# Mutating an antibody Fv against an XRE family transcriptional regulator

The target, a bacterial XRE family transcriptional regulator: MAVSYRKLWKLLIDKDMKKKDLRLSSRISTNALAKLGKNERVTTDVIDKICCALNCDVGDIMEIVDEEQNNTVQGGAVDEHRPS

The starting Fv, with heavy chain (HC) and light chain (LC) each numbered sequentially: VH: EVQLVESGGGLIQPGGSLRLSCAASGLTVSDSDLHWVRQAPGKGLEWVSVLWEDGDTNYADSVKGRFTISRNNSKNTLYLQMNSLRAEDTAIYYCARFNEDPLDSWGQGTLVTVSS VL: DIQMTQSPSSVSASVGDRVTITCRASQGIDDDLAWYQQKPGKAPQLLIYAASKLQSGVPPRFSGSGSGTDFTLTITSLQPEDFASYYCQQNDDMPPLTFGGGTKVEIK

The two are predicted to dock like this:
């Protein structure tokens, strides 16, 4: 089981925000943003800051998935689990 | 003004060890994301390692397990410990600061030559 | 990891010429692209960040453009001091920071 931040990236698209806009508005570190982009684990403090900045809850930005699915899913133009 | 000064390069045999230093002024190493980038003679730039402000680290696959990035906050100095050196590690090694966007401050580099 | 493909690998041009260097990312990187200039025997120096923003002190003959996957560095009136190598670099999906292969600009 692995964490995915696919929901976060989709939420940023809906809000017309770039990753750097998120970092500046939430005041998370560049390392934390890098980990989010790699679907690595971050502290709950980082999650709190993001949810405050985006006025949302944890379930709006993260989910637990199978590791196979996580390797094929990212925010932006990345193909989901469908072939291609 | 930010200044980064690398030292510790030299000629070393394969399998040897060497520690590079990057003395910083105009920035605080404990408040900065600091990188090592290398350039083999006549070749392009290759990222080596980062020491994040929070103390976390990452390494290029080619050096992982052999190189260790670290800092001494009281000396305001970044280090790269290089073990099990190989001929392909021959390069000029630069330290550089990531400041919100790109690497905006670079040292002048220190040459490491790994040769028999 | 994101691969950066830079072209040409070299260009020979005269003072006053317009020089165009391109960089392509293997996936979208928004505007998270920098250009560096490296003069012979010197460290790289930041030239352009965020694809198009000039670093302080950079002459206006340098410009950057592009977003997504395709980026261009343009020198509109080549000067003798522009003899250098130029590298693009992405910072959207990092680490690693990935660099293009470089472009050597030679002045005739």
């Amino acid at each position: 089981m692995a964490v995915s931040y696919r929901k976060l990236w989709k939420l940023l698209i809906d809000k017309d925000m770039k990753k750097k806009d998120l970092r500046l508005s939430s005041r998370i570190s560049t390392n934390a943003l890098a980990k989010l982009g790699k679907n690595e684990r971050v502290t709950t403090d980082v999650i709190d800051k993001i949810c405050c900045a985006l006025n949302c809850d944890v379930g709006d930005i993260m989910e637990i998935v199978d590791e196979e699915q996580n390797n094929t899913v990212q925010g932006g133009a990345v193909d989901e689990h469908r072939p291609s | 003004e930010v200044q980064l000064v690398e030292s510790g390069g030299g000629l070393i045999q394969p399998g040897g060890s060497l520690r590079l230093s990057c003395a910083a002024s105009g920035l605080t190493v404990s408040d900065s994301d600091l990188h090592w980038v290398r350039q083999a003679p006549g070749k392009g730039l290759e990222w080596v390692s980062v020491l994040w402000e929070d103390g976390d680290t990452n390494y290029a696959d080619s050096v992982k397990g052999r190189f260790t990035i670290s800092r001494n906050n009281s000396k305001n100095t970044l280090y790269l410990q290089m073990n099990s050196l190989r001929a392909e590690d021959t390069a000029i090694y630069y330290c550089a600061r990531f400041n919100e966007d790109p690497l905006d401050s670079w040292g002048q580099g220190t040459l490491v030559t790994v040769s028999s | 990891d994101i691969q950066m493909t830079q072209s040409p690998s070299s260009v020979s041009a005269s003072v006053g010429d317009r020089v165009t260097i391109t960089c392509r990312a293997s996936q979208g990187i928004d505007d998270d692209l920098a250009w560096y200039q490296q003069k012979p025997g010197k460290a790289p120096q930041l030239l352009i960040y965020a694809a198009s923003k000039l670093q302080s002190g950079v002459p206006p003959r340098f410009s950057g453009s592009g977003s997504g996957t395709d980026f261009t560095l343009t020198i509109t009136s080549l000067q003798p001091e522009d003899f250098a190598s130029y590298y693009c670099q992405q910072n959207d999906d990092m680490p690693p920071l990935t660099f293009g292969g470089g472009t050597k600009v030679e002045i005739k």

All structures and mutation effects here were computed, not measured in experiments.

## Round 1: HC E100R

HC E100R left predicted binding essentially unchanged. The glutamate in CDR-H3 had only grazed target R23, and the arginine put a like charge near it. Meanwhile, LC D92 gained a backbone hydrogen bond to target K19, which may have offset any repulsion. The starting design remained the running best.

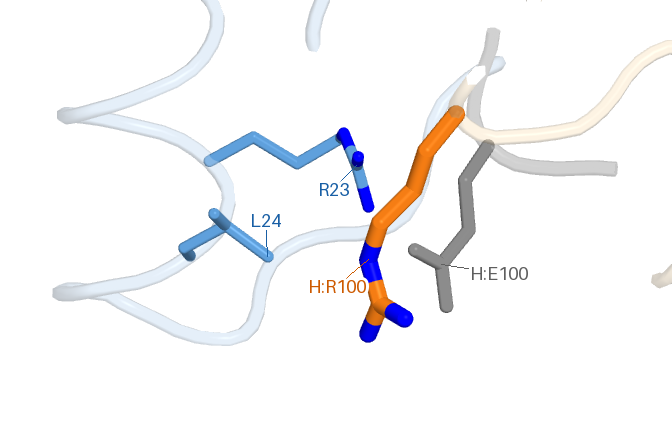
HC E100R beside target R23 and L24, with the old side chain in gray, the new one in orange and target residues in blue. Dashes in these pictures mark polar contacts in a single prediction; the text goes by what most predictions agree on, which may be fewer bonds.

## Round 2: HC D33Y/LC D93Y/LC P96A

With HC D33Y/LC D93Y/LC P96A, predicted binding was greatly reduced. HC D33 had hydrogen-bonded to target T30, while LC D93 formed a salt bridge with target K38 and LC P96 brushed the same lysine. The variant could not be placed reliably on the target, so no single mutation can be blamed.

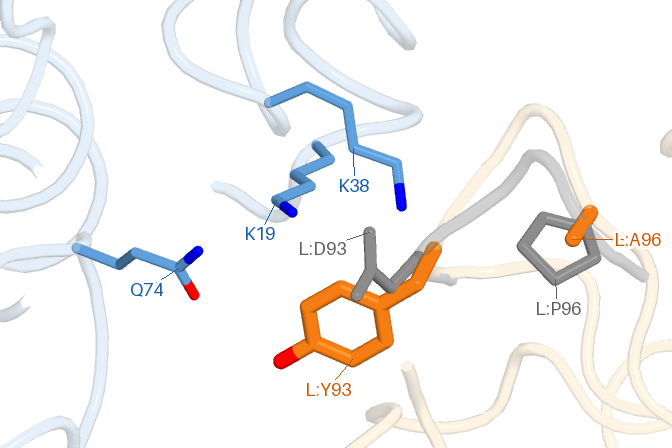
LC D93Y and LC P96A overlaid on the earlier pose, with target K19, K38 and Q74.

## Round 3: HC D54N

Predicted binding fell sharply with HC D54N. Both the aspartate and the asparagine at this CDR-H2 position hydrogen-bonded to target N31, so the contacts do not explain the drop. The negative charge may matter against this lysine-rich surface.

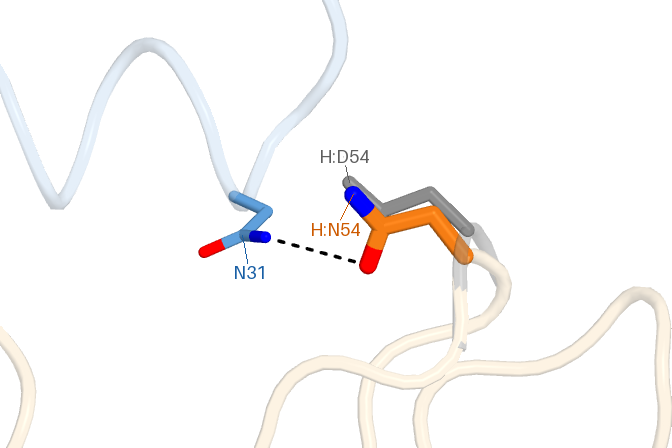
HC D54N next to target N31.

## Round 4: LC A50D

LC A50D made no real difference to predicted binding and was not kept. The alanine in CDR-L2 had scarcely reached target K20, whereas the aspartate formed salt bridges with target K18 and K20. LC D31 already paired with both lysines, so another acid may have had little to add.

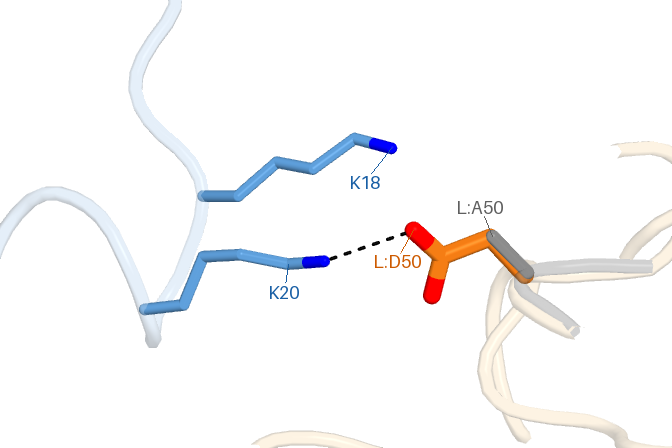
LC A50D with target K18 and K20, the old binder overlaid on the new pose.

## Round 5: LC D93Q

After LC D93Q, predicted binding stayed about the same. The CDR-L3 salt bridge to target K38 gave way to glancing contacts with target G37, K38 and Q74, and LC D92 picked up a backbone hydrogen bond to target K19. The bridge therefore seemed dispensable, but the mutation was not adopted.

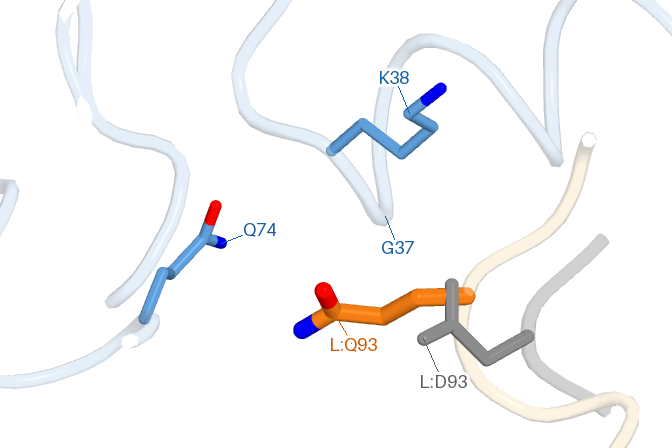
LC D93Q near target G37, K38 and Q74.

## Round 6: HC D101W/LC A50V/LC D92N

HC D101W/LC A50V/LC D92N improved predicted binding and became the running best. In CDR-H3, HC W101 traded a salt bridge with target K20 for packing against it, plausibly because a lysine's long hydrocarbon stem suits an aromatic ring. LC V50, like the alanine, only skimmed that lysine. LC N92 made a backbone hydrogen bond to target K19, which the aspartate had hardly touched. The gain cannot be divided among the three.

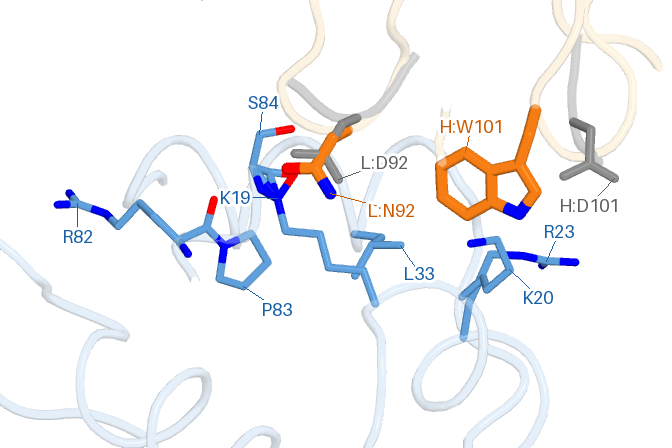
LC D92N and HC D101W, with target residues including K19, K20 and R23.

## Round 7: LC D31E/D32S/N92S

Predicted binding was much reduced by LC D31E/D32S/N92S. In the running best, LC D31 formed salt bridges with target K18 and K20, its CDR-L1 neighbor LC D32 also paired with K20, and LC N92 made a backbone hydrogen bond to target K19. No dependable pose emerged, perhaps because so much of the hold on these lysines changed at once.

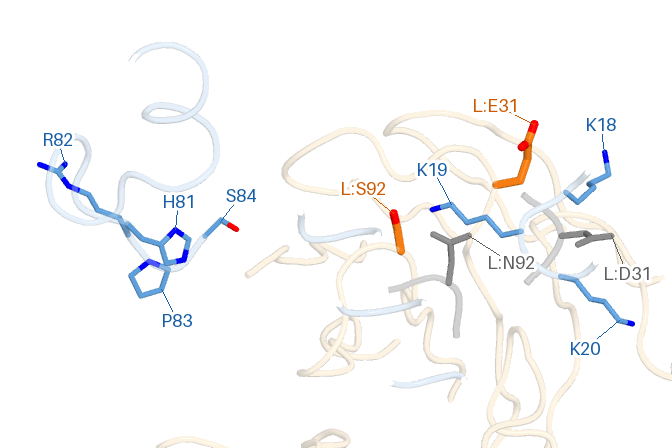
LC N92S and LC D31E, with target residues including K18, K19 and K20.

## Round 8: LC P95E

LC P95E cut predicted binding substantially. The CDR-L3 glutamate kept the proline's backbone hydrogen bond to target K38 and added a salt bridge to target K35, while LC M94 gained packing against target T30, L33 and A34. These contacts do not account for the loss, a reminder that more contacts need not mean a better design.

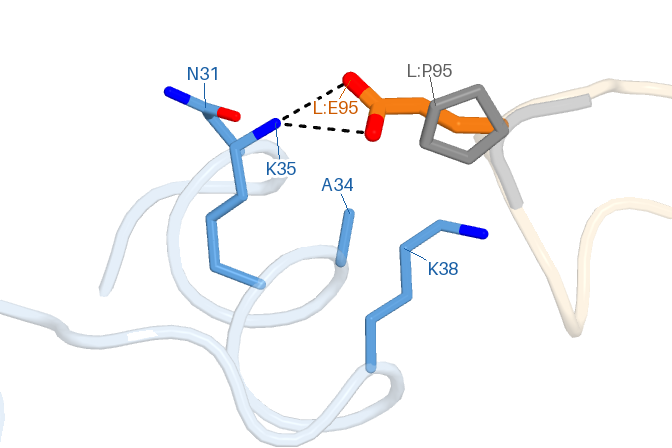
LC P95E with target N31, A34, K35 and K38.

## Round 9: LC D30E

With LC D30E, predicted binding improved, and the mutation joined the running best. The CDR-L1 glutamate lay against target K18 as the aspartate had, but also hydrogen-bonded to the backbone of target K19. Its extra methylene probably supplied the reach. LC N92 also gained packing against that lysine.

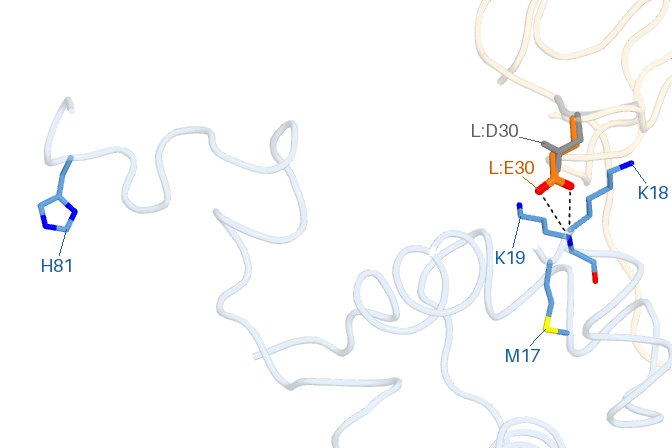
LC D30E with target M17, K18, K19 and H81.

## Round 10: HC W52F/LC D32A/LC N92L

HC W52F/LC D32A/LC N92L reduced predicted binding heavily. HC W52 in CDR-H2 had covered target T30, N31 and A34 and hydrogen-bonded to N31. LC D32 had paired with target K20, and LC N92 had rested against target K19. All three replacements lack polar side-chain groups, but without a trustworthy pose their separate effects are unknown.

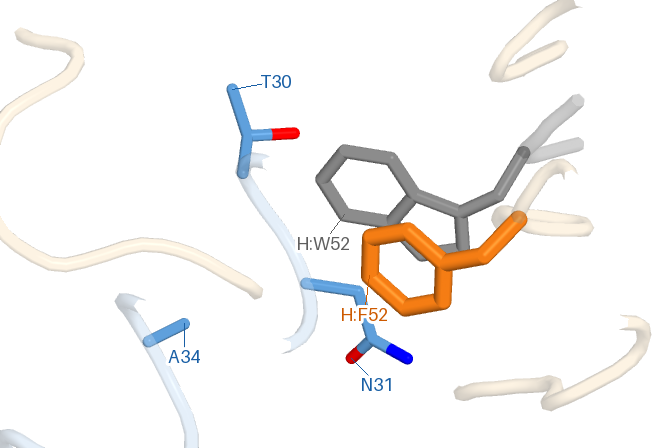
HC W52F with target T30, N31 and A34.

## Round 11: LC E30I

Predicted binding dropped steeply with LC E30I. Isoleucine cannot make the glutamate's hydrogen bond to the target K19 backbone, and it left target K18 for target P83 as the pose shifted. LC D31 and LC D32 lost their salt bridges to target K20, and HC F98 came away from target T30. New contacts from HC D33 and LC D93 apparently did not compensate, suggesting that the glutamate helped position CDR-L1.

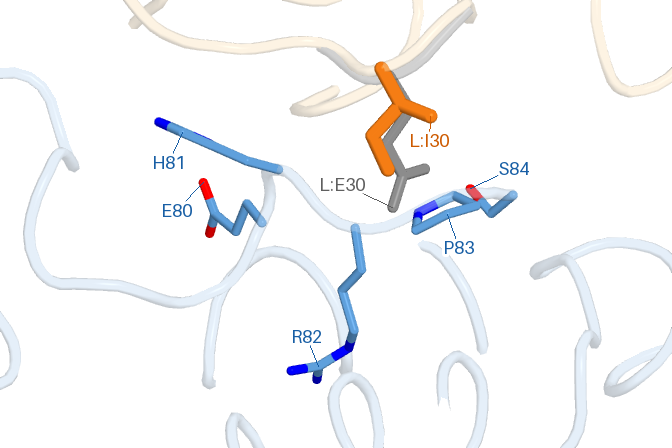
LC E30I with target E80 through S84, the old binder overlaid on the new pose.

## Round 12: LC D32W

LC D32W brought a large reduction in predicted binding. It replaced the aspartate that paired with target K20 with a bulky, neutral ring, and no credible pose was found. Lost charge, crowding or both could be responsible.

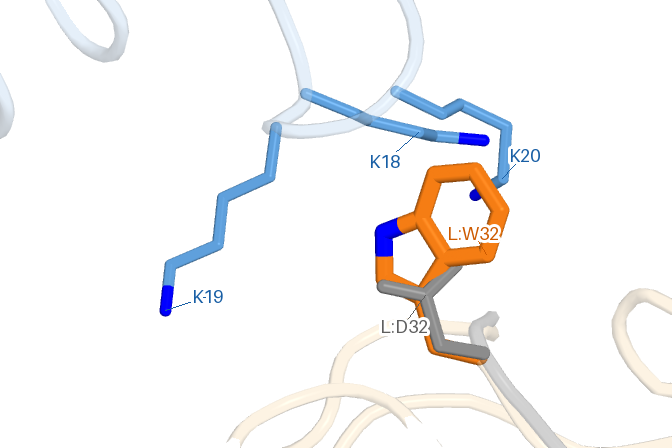
LC D32W overlaid on the earlier pose, with target K18, K19 and K20.

## Round 13: HC D54E/HC W101L/LC N92L

For HC D54E/HC W101L/LC N92L, predicted binding was far weaker. The mutations lengthened the acid that hydrogen-bonded to target N31, shrank the side chain lying against target K20 and L24, and made the partner of target K19 nonpolar. The pose was too uncertain to show which change mattered.

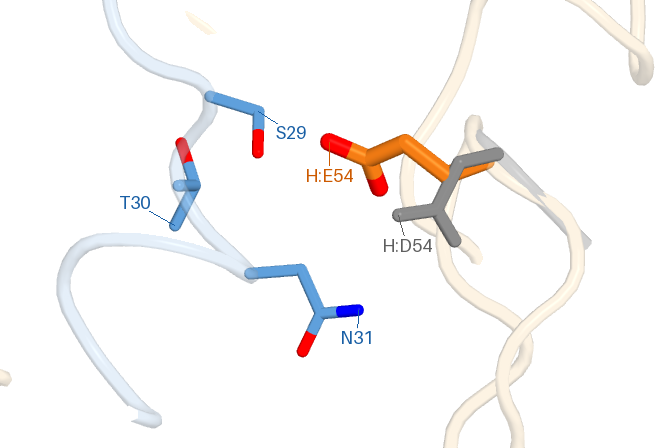
HC D54E overlaid on the earlier pose, with target S29, T30 and N31.

## Round 14: HC E53N/LC E30D/LC D31N

HC E53N/LC E30D/LC D31N strongly reduced predicted binding. HC position 53 had no lasting target contact before or after. Both LC residues still lay against target K18, but LC D30 lacked the hydrogen bond to the target K19 backbone, and neutral LC N31 lost the salt bridges to target K18 and K20. Those losses are the likeliest cause, though at target T30, packing from HC F98 also gave way to a hydrogen bond from HC D33.

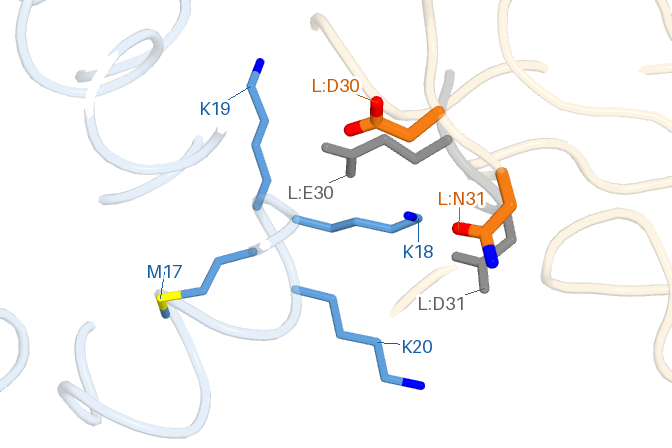
LC E30D and LC D31N with target M17, K18, K19 and K20.

## Round 15: HC W52F/LC N92Y/LC P95D

Predicted binding suffered a large loss with HC W52F/LC N92Y/LC P95D. HC F52, smaller than tryptophan and lacking its ring NH, kept only the packing against target N31. LC Y92 held on to target K19 and reached target P83, while LC D95 swapped a backbone hydrogen bond to target K38 for a salt bridge.

The pose shifted too. LC D93 moved from target K38 to K19, HC E100 lost a salt bridge to target R23, and LC V50 left target K20. With so much rearranged, the cause cannot be isolated.

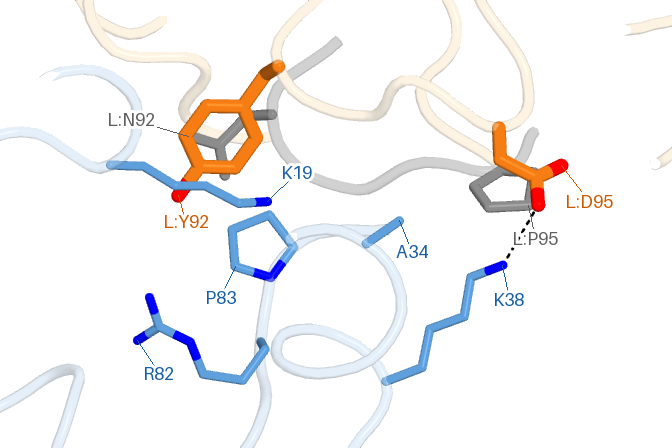
LC N92Y and LC P95D, with target residues including K19, A34 and K38.

## Round 16: HC W52Q

On its own, HC W52Q greatly reduced predicted binding and left the pose unresolved. Glutamine can donate a hydrogen bond, as the tryptophan did to target N31, but has no broad ring to lay across target T30, N31 and A34. Together with the phenylalanine variants, this suggests a need for tryptophan's size, and perhaps its NH as well.

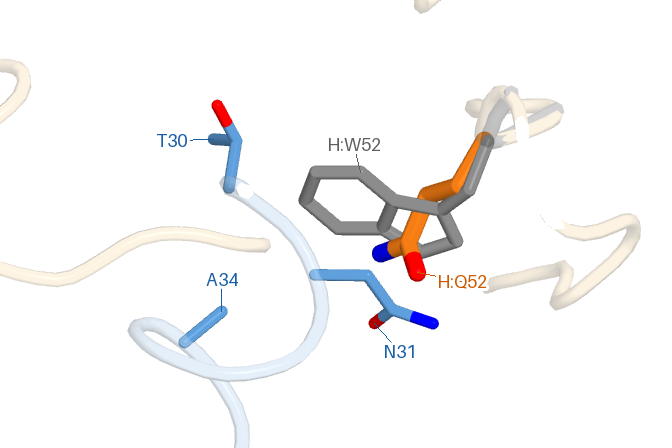
HC W52Q overlaid on the earlier pose, with target T30, N31 and A34.

## Round 17: LC P95W

Predicted binding was effectively unchanged by LC P95W, which was not carried forward. The tryptophan preserved the backbone hydrogen bond to target K38 and packed against that lysine. LC M94 gained contact with target T30 and A34, while LC D93 lost its salt bridge to target K38. Proline itself thus seemed unnecessary here, although both variants with an acid had fared poorly.

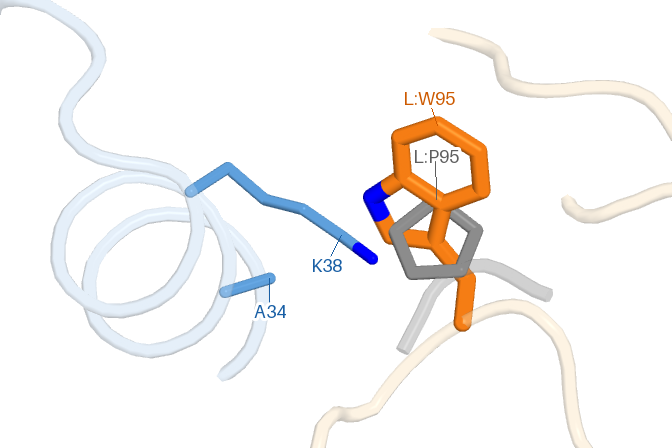
LC P95W with target A34 and K38.

## Round 18: LC D32S

LC D32S reduced predicted binding by a wide margin. The salt bridge to target K20 disappeared, the serine found no stable target contact, and LC N92 stopped packing against target K19. Since serine is small, this points to the missing carboxylate, rather than crowding alone, as the trouble in the variants at this position.

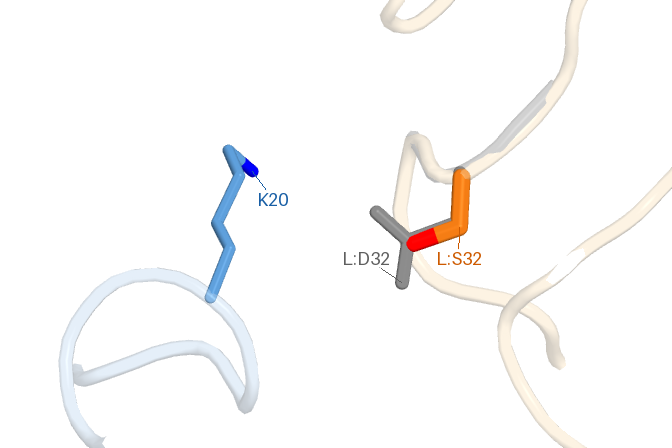
LC D32S beside target K20.

## The final design

The best design overall came from round 9 and carried HC D101W and LC D30E/A50V/D92N. Its predicted binding was greatly improved over the start, and its interface was modelled with confidence.

Its sequence: VH: EVQLVESGGGLIQPGGSLRLSCAASGLTVSDSDLHWVRQAPGKGLEWVSVLWEDGDTNYADSVKGRFTISRNNSKNTLYLQMNSLRAEDTAIYYCARFNEWPLDSWGQGTLVTVSS VL: DIQMTQSPSSVSASVGDRVTITCRASQGIEDDLAWYQQKPGKAPQLLIYVASKLQSGVPPRFSGSGSGTDFTLTITSLQPEDFASYYCQQNNDMPPLTFGGGTKVEIK

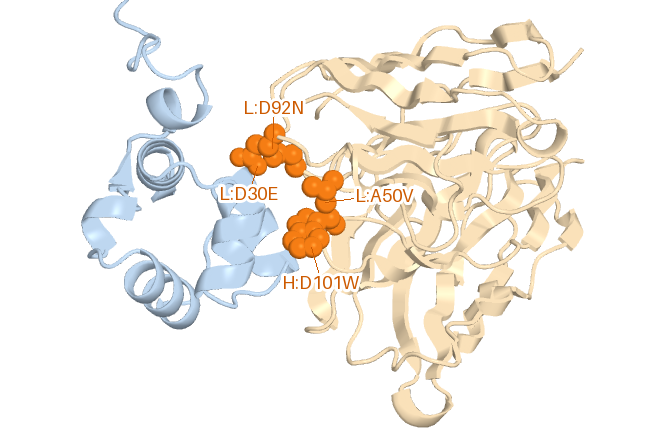
The final complex, with the target in pale blue, the binder in pale orange and side chains that differ from the start as orange spheres.

## What this target wants from a binder

At target K18, K19 and K20, the predictions favor an acidic CDR-L1: glutamate at LC 30 to reach the K19 backbone, and aspartates at LC 31 and 32 for salt bridges. The evidence is most direct for LC 30 and 32, since LC 31 changed only in combinations. Around these acids, HC W101 and LC V50 packed against target K20, and LC N92 engaged target K19. These three were favored as a set.

At target T30, N31 and A34, the predictions favor tryptophan at HC 52, with aspartate at HC 54 hydrogen-bonding to N31. HC D56 and HC F98 supported this patch in the model but were never varied.

The contacts with target K38 were more forgiving, accepting glutamine at LC 93 or tryptophan at LC 95. The predictions argue against shrinking HC W52, neutralizing HC D54 or the CDR-L1 acids, and adding acids simply because lysines are nearby. A new salt bridge brought no predicted gain at LC 50 and came with a large predicted loss at LC 95.